Reading a Two-Helix Binder Against the Arginine Repressor, One Replacement at a Time

The target is the bacterial arginine repressor, a protein that controls genes of arginine metabolism.

Target sequence: MRKFNKKQRWDLIRKIIHEKEISDQIQLLEALSHEGLKTTQATISRDLQELKVVKARIKPGIYKYSIFESTIYSNLIHQLGVFFYNFVNEIKGAGNQIVIKNIPGTAGTVAMLLDQMERNEILGTIAGLDTILVIVDSEENRIKLQKEFNDILTREP

The binder is a small protein of two helices joined by a short loop.

Starting binder sequence: DEEEEKLEEELRRMLRAIRQIKEFIEENEDEGNDEEVSLLERLRYQIRRNAARLRAVIRRRRRRRRRR

Every structure and every outcome described here is computed; nothing has been measured.

The site poses a mixed chemical problem. Much of it is greasy: the target's V82, F83, F87, I103 and M112 offer nonpolar surface that is best covered by nonpolar side chains. Set among them are polar groups, including the target's N86, Q79 and T109, and an exposed stretch of backbone at G105. A binder must bury the first kind without stranding the second. In the starting model, helix 1 lays F24 against H78, Q79 and V82 and places A17 by N86 and F87, while helix 2 brings L43 and I47 to the greasy patch and N50 to G105.

Each candidate below carries one or two replacements and is compared with the parent, the best design so far. Try guessing each outcome from the replacement alone.

1. The first candidate carries N33->F, in the loop between the helices. Predicted binding is far weaker, and the parent stays. N33 has no steady contact with the target, so no existing interaction explains the loss. With phenylalanine there, the model no longer settles on a reliable placement. One possible reason is that a large, greasy side chain finds no suitable partner in this version of the binder.

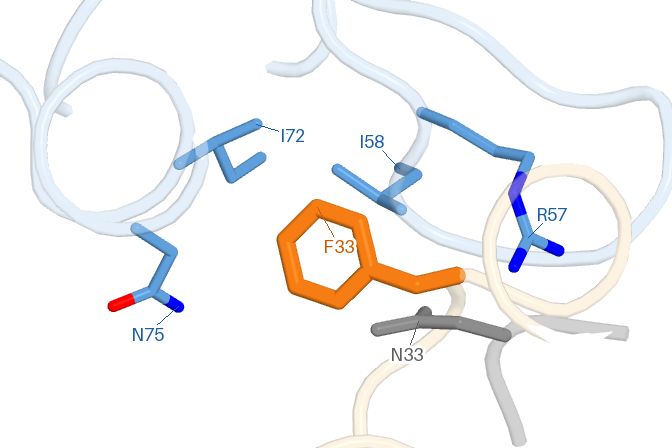
N33->F laid onto the earlier design's pose, with the old side chain in gray, the new one in orange and the target's R57, I58, I72 and N75 in blue. Only one of the repeated predictions is pictured each time, with dashes for its possible hydrogen bonds; a bond that most other predictions lack is treated as absent in the text.

2. Next comes N28->A, near the end of helix 1. Predicted binding is far stronger, and this candidate becomes the parent. The contacts do not explain the gain: N28 only grazes the target's Q79, A28 touches nothing steadily, and the binder's R13 even loses its hydrogen bond to the backbone of N86. Perhaps a small nonpolar residue simply suits this spot better than a polar one with little to bond to.

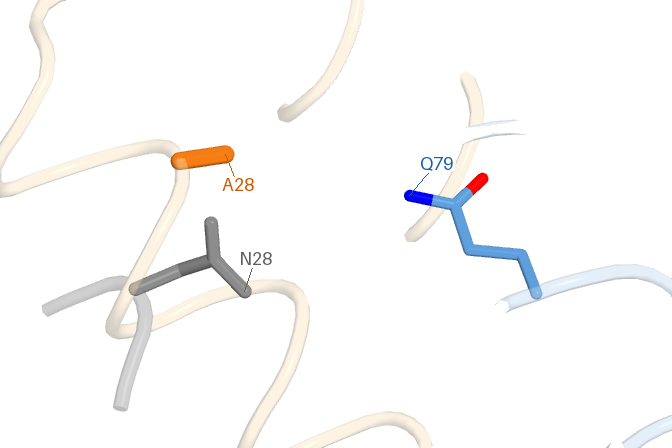
N28->A beside the target's Q79.

3. This candidate combines F24->Y in helix 1 with I47->N in helix 2. Predicted binding is much weaker, so neither replacement is kept. In the parent, F24 rests on the target's H78, Q79 and V82, and I47 on F87 and T109; the candidate has no dependable pose. Both changes add polarity to packed positions, a likely cost, though the pair cannot be separated.

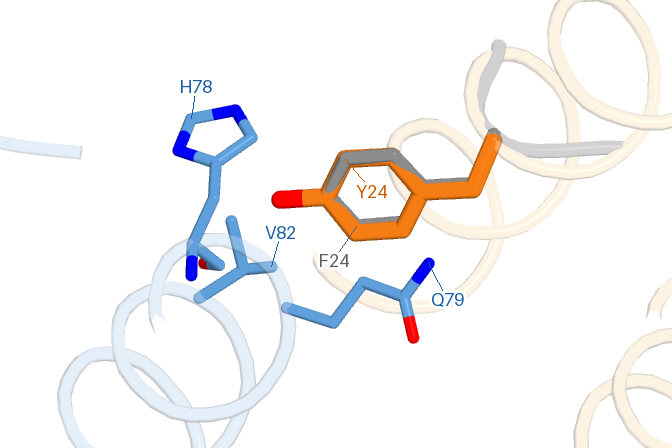
F24->Y laid onto the earlier design's pose, near the target's H78, Q79 and V82.

4. E10->D/R13->F alters two neighboring contacts on helix 1. The result is far weaker predicted binding, and the parent is unchanged. E10 packs against the target's I103, and R13 against N86 and I103; neither arrangement survives with confidence. Aspartate is shorter than glutamate, and phenylalanine gives up arginine's charge, so either may contribute.

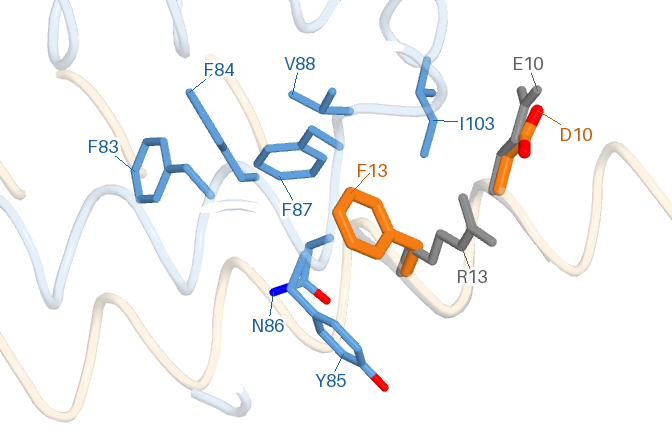
E10->D and R13->F laid onto the earlier design's pose, around the target's Y85, N86, F87 and I103.

5. Here I21->T in helix 1 joins Q46->M in helix 2. Predicted binding is stronger, and both replacements carry forward. T21 only brushes the target's F83, where I21 packed firmly. Q46 gives up a hydrogen bond to T109, but M46 packs on T109 and M112. A salt bridge between the binder's D30 and the target's R57 also disappears. The new nonpolar contact at M46 may outweigh these losses, but the pair was tried only together.

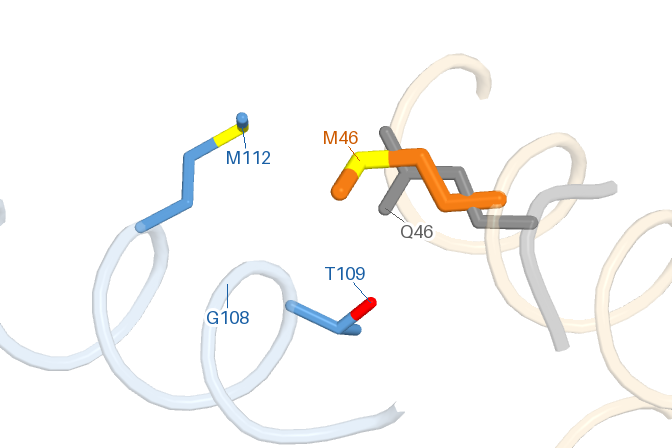
Q46->M beside the target's G108, T109 and M112.

6. R13->I/F24->W changes two helix 1 positions. Predicted binding falls sharply, and the parent holds its place. R13 had packed on the target's N86 and I103, and F24 on H78, Q79 and V82; the model now offers no trustworthy arrangement of either. Isoleucine removes a charge and tryptophan adds bulk, so one or both may disturb the fit.

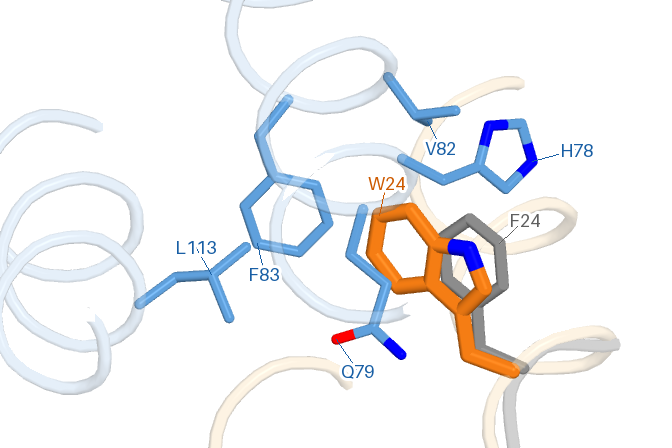
F24->W laid onto the earlier design's pose, near the target's H78, Q79, V82, F83 and L113.

7. With F24->L/E36->T, position 24 stays nonpolar but loses its aromatic ring, while E36, at the start of helix 2, loses its charge. Predicted binding is again far weaker; the parent remains. At stake are F24's packing on the target's H78, Q79 and V82 and E36's hydrogen bond to Q79. Both new side chains are smaller, which may leave this corner poorly filled.

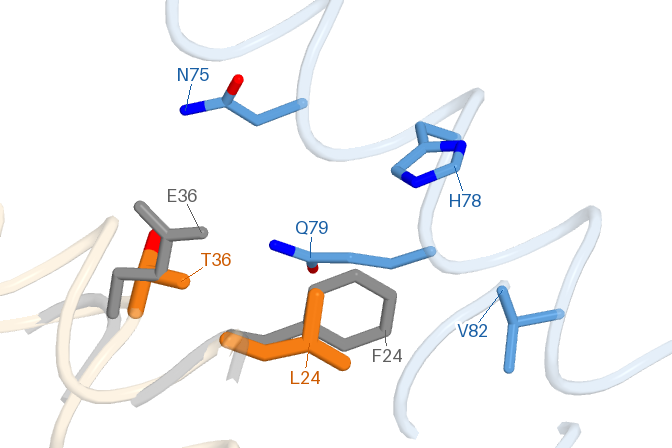
F24->L and E36->T laid onto the earlier design's pose, near the target's N75, H78, Q79 and V82.

8. R13->K is a single replacement that keeps the positive charge. Even so, predicted binding is much weaker, and R13 stays. The parent's arginine packs on the target's N86 and I103, and lysine yields no confident placement. Since the charge is preserved, charge alone evidently does not meet the need here; arginine's larger, flatter end group may matter.

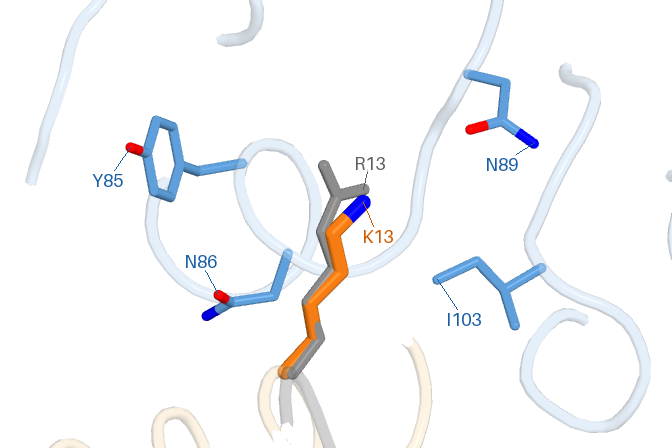
R13->K near the target's Y85, N86, N89 and I103.

9. F24->Q/N50->R touches both helices. This candidate has far weaker predicted binding and is set aside. F24 covers the target's H78, Q79 and V82, while N50 packs on G105 and hydrogen-bonds to its backbone. Glutamine puts a polar group where a greasy ring sat, and arginine is much bulkier than asparagine; either could be responsible.

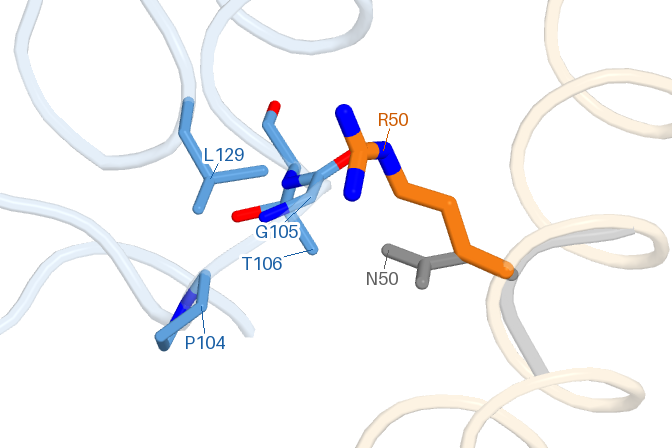
N50->R laid onto the earlier design's pose, near the target's P104, G105, T106 and L129.

10. In E10->L/N50->Q, a charged residue becomes greasy and an amide side chain grows slightly longer. Predicted binding is far weaker, leaving the parent in place. E10's packing on the target's I103 and N50's contacts with G105 are both lost from any reliable model. Glutamine keeps asparagine's chemistry, so its extra length may be a problem, although E10->L could equally be the cause.

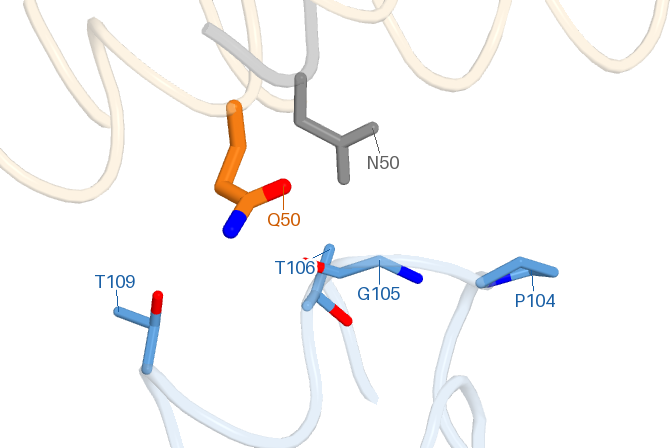
N50->Q near the target's P104, G105, T106 and T109.

11. N50->A now tests position 50 by itself. Predicted binding is much weaker, and N50 is retained. The asparagine packs on the target's G105 and hydrogen-bonds to its backbone; alanine merely grazes that residue. Alanine's side chain cannot hydrogen-bond, so the lost bond is a likely contributor.

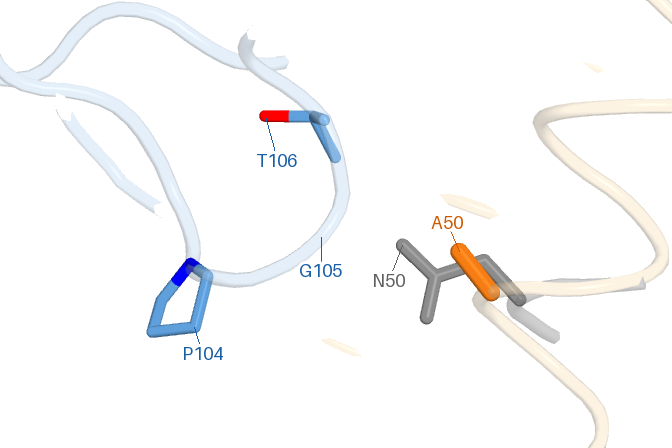
N50->A near the target's P104, G105 and T106.

12. M46->Y/N50->Y places two aromatic residues on helix 2. Predicted binding drops a long way, and the parent is kept. M46 had packed on the target's T109 and M112, and N50 had bonded to the backbone of G105; no firm pose replaces them. Two bulky rings may be too large for these spots, though their effects cannot be told apart.

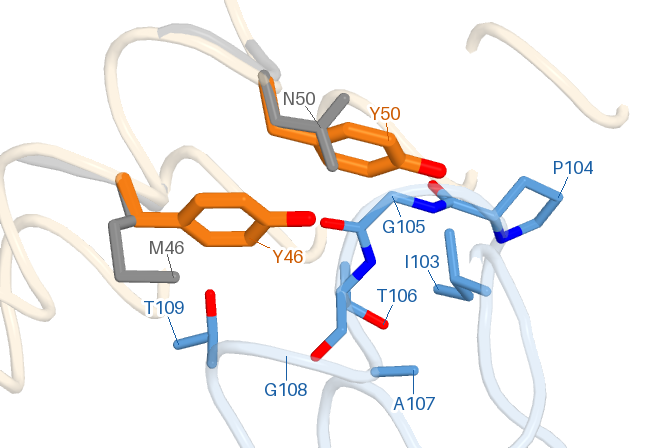
M46->Y and N50->Y laid onto the earlier design's pose, around the target's G105, T106, G108 and T109.

13. L40->A/R42->F works at the margin of helix 2's contacts. It too gives far weaker predicted binding, so the parent stands. That is surprising from the contacts alone: L40 only skims the target's Q79, and R42 only skims M112. The contacts lost are too slight to explain so large a fall.

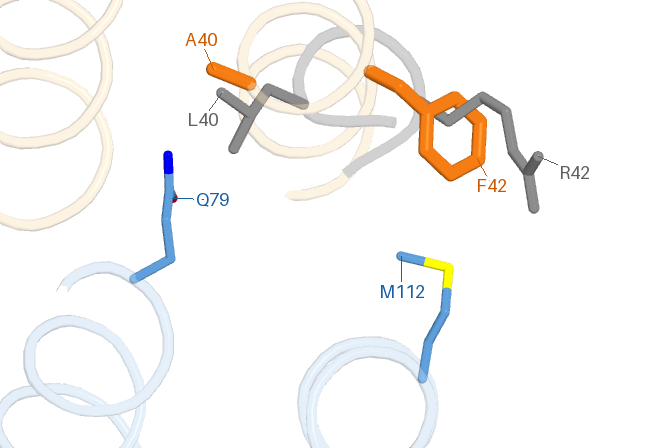
L40->A and R42->F near the target's Q79 and M112.

14. A17->S adds a single hydroxyl group to helix 1. Predicted binding is much weaker, and A17 remains. The alanine sits against the target's N86 and F87, and with serine the model loses its confident pose. Serine is only a little larger but clearly more polar, which may be unwelcome beside an aromatic ring.

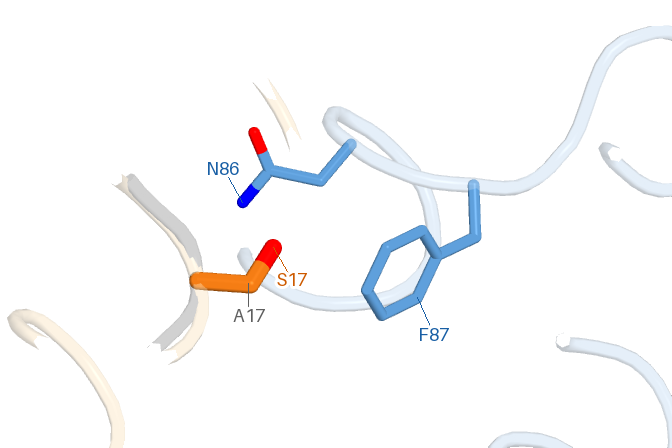
A17->S laid onto the earlier design's pose, beside the target's N86 and F87.

15. R42->Y/I47->M enlarges one contact and reshapes another on helix 2. Predicted binding is far weaker, and the parent is unchanged, although both new residues do find partners. Y42 packs on the target's M112, and M47 reaches F83, F87 and T109. Meanwhile M46 loses its packing on T109 and M112. The added bulk may crowd M46 out, so new contacts need not mean a net gain.

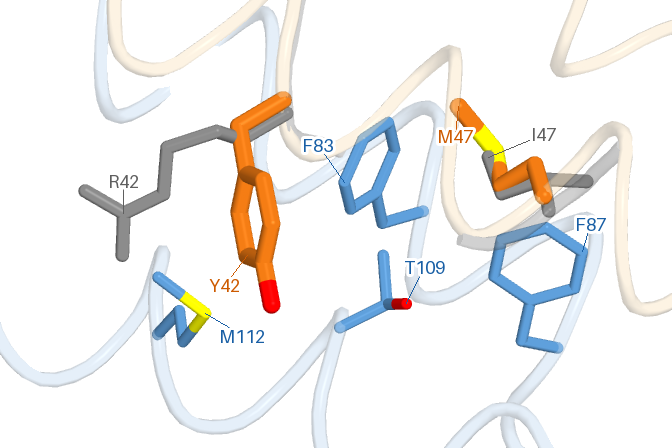
R42->Y and I47->M near the target's F83, F87, T109 and M112.

16. R16->M/L39->S swaps a charged residue for a greasy one on helix 1 and a greasy one for a polar one on helix 2. Predicted binding is much weaker; neither is adopted. R16 packs on the target's Y85 and hydrogen-bonds to N86, while L39 packs on M112 and Q116. Each replacement reverses the polarity of its position, a plausible cost that the pairing leaves unassigned.

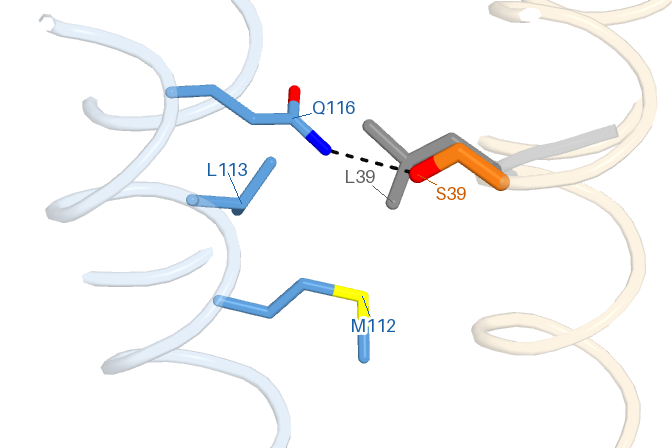
L39->S near the target's M112, L113 and Q116.

17. E31->Q/N33->F brings phenylalanine back to the loop, now in a changed parent and beside a new neighbor. Predicted binding is stronger, and both replacements carry forward. Q31 keeps the hydrogen bond to the target's N75 that E31 made. F33 packs on V54, F68, T71 and I72, where N33 had hardly any contact. Elsewhere, E36 gains a hydrogen bond to N75, and L40 packs on Q79. Greasy burial by F33 probably helps, but the share due to E31->Q is unknown.

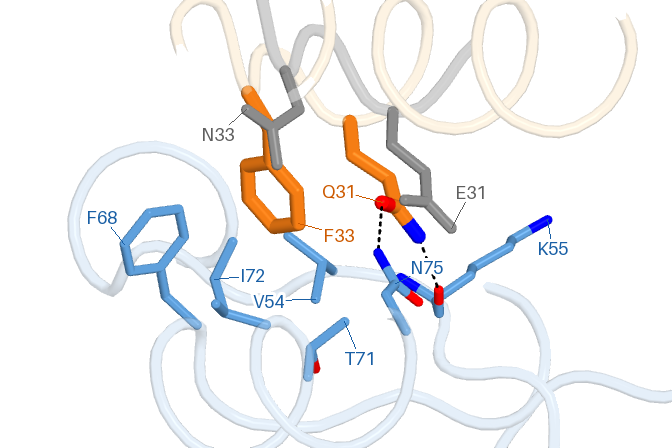
E31->Q and N33->F near the target's V54, K55, F68, T71, I72 and N75.

18. F24->T/M46->N makes two packed positions smaller and more polar. Predicted binding is far weaker, and the parent persists. F24 had covered the target's H78, Q79 and V82, and M46 had covered T109 and M112; neither contact is modelled reliably now. Lost greasy surface is the simplest inference, with the blame undivided.

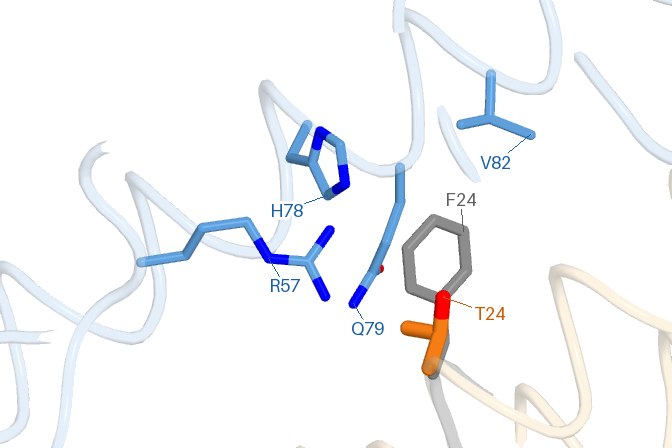
F24->T laid onto the earlier design's pose, near the target's R57, H78, Q79 and V82.

19. K22->E/R53->E reverses two charges, one on each helix. Predicted binding is essentially unchanged, and the parent is kept. None of the four side chains, old or new, has a steady target contact, which fits the flat result. Small shifts appear elsewhere: L39 gains packing on the target's M112, and L40 loses its packing on Q79.

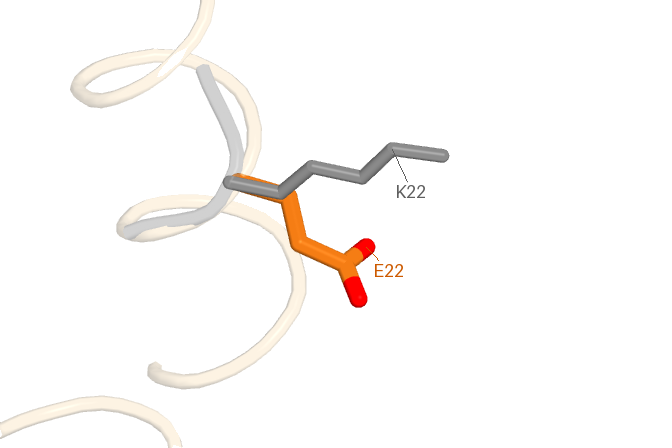
K22->E, with no target residue close enough to be drawn.

The best design overall is therefore the candidate from paragraph 17, carrying I21->T, N28->A, E31->Q, N33->F and Q46->M. Its predicted binding is far stronger than the starting design's, and its modelled interface is confident.

Final binder sequence: DEEEEKLEEELRRMLRAIRQTKEFIEEAEDQGFDEEVSLLERLRYMIRRNAARLRAVIRRRRRRRRRR

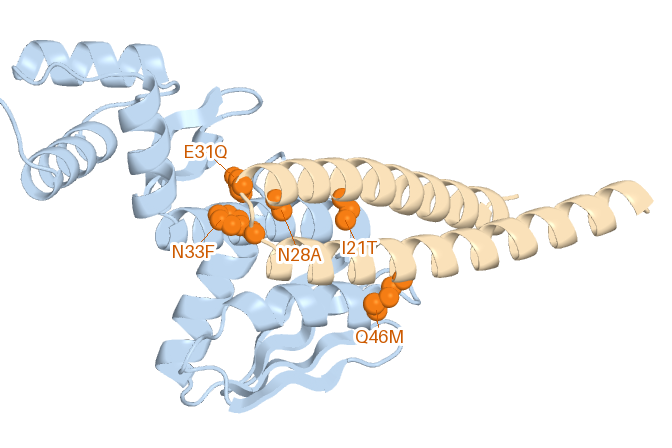
The whole final complex, with the target in pale blue, the binder in pale orange and the side chains that differ from the start as orange spheres.

What does this target want from a binder? The predictions favor a greasy core with a few precise polar contacts. On helix 1, they favor phenylalanine at position 24, over the target's H78, Q79 and V82: tyrosine, tryptophan, leucine, glutamine and threonine all accompany large losses, though always with a second replacement. They favor small, nonpolar alanine at 17, against N86 and F87, where serine alone is costly. Arginine is preferred at 13, since even lysine fails to substitute.

On helix 2, asparagine at 50 suits the backbone of G105. Alanine alone is much worse there, and arginine, glutamine and tyrosine fare no better in pairs. Methionine at 46 and isoleucine at 47 appear to suit the patch around F83, F87, T109 and M112, with less certainty because neither was tested alone. In the loop, phenylalanine at 33 can fill the pocket of V54, F68, T71 and I72, but it helps only in the later parent and alongside Q31.

The things to avoid are polar groups in the packed core, extra bulk near G105, and the assumption that a new contact is always a gain. Positions 22 and 53, away from the target, seem free to vary in charge.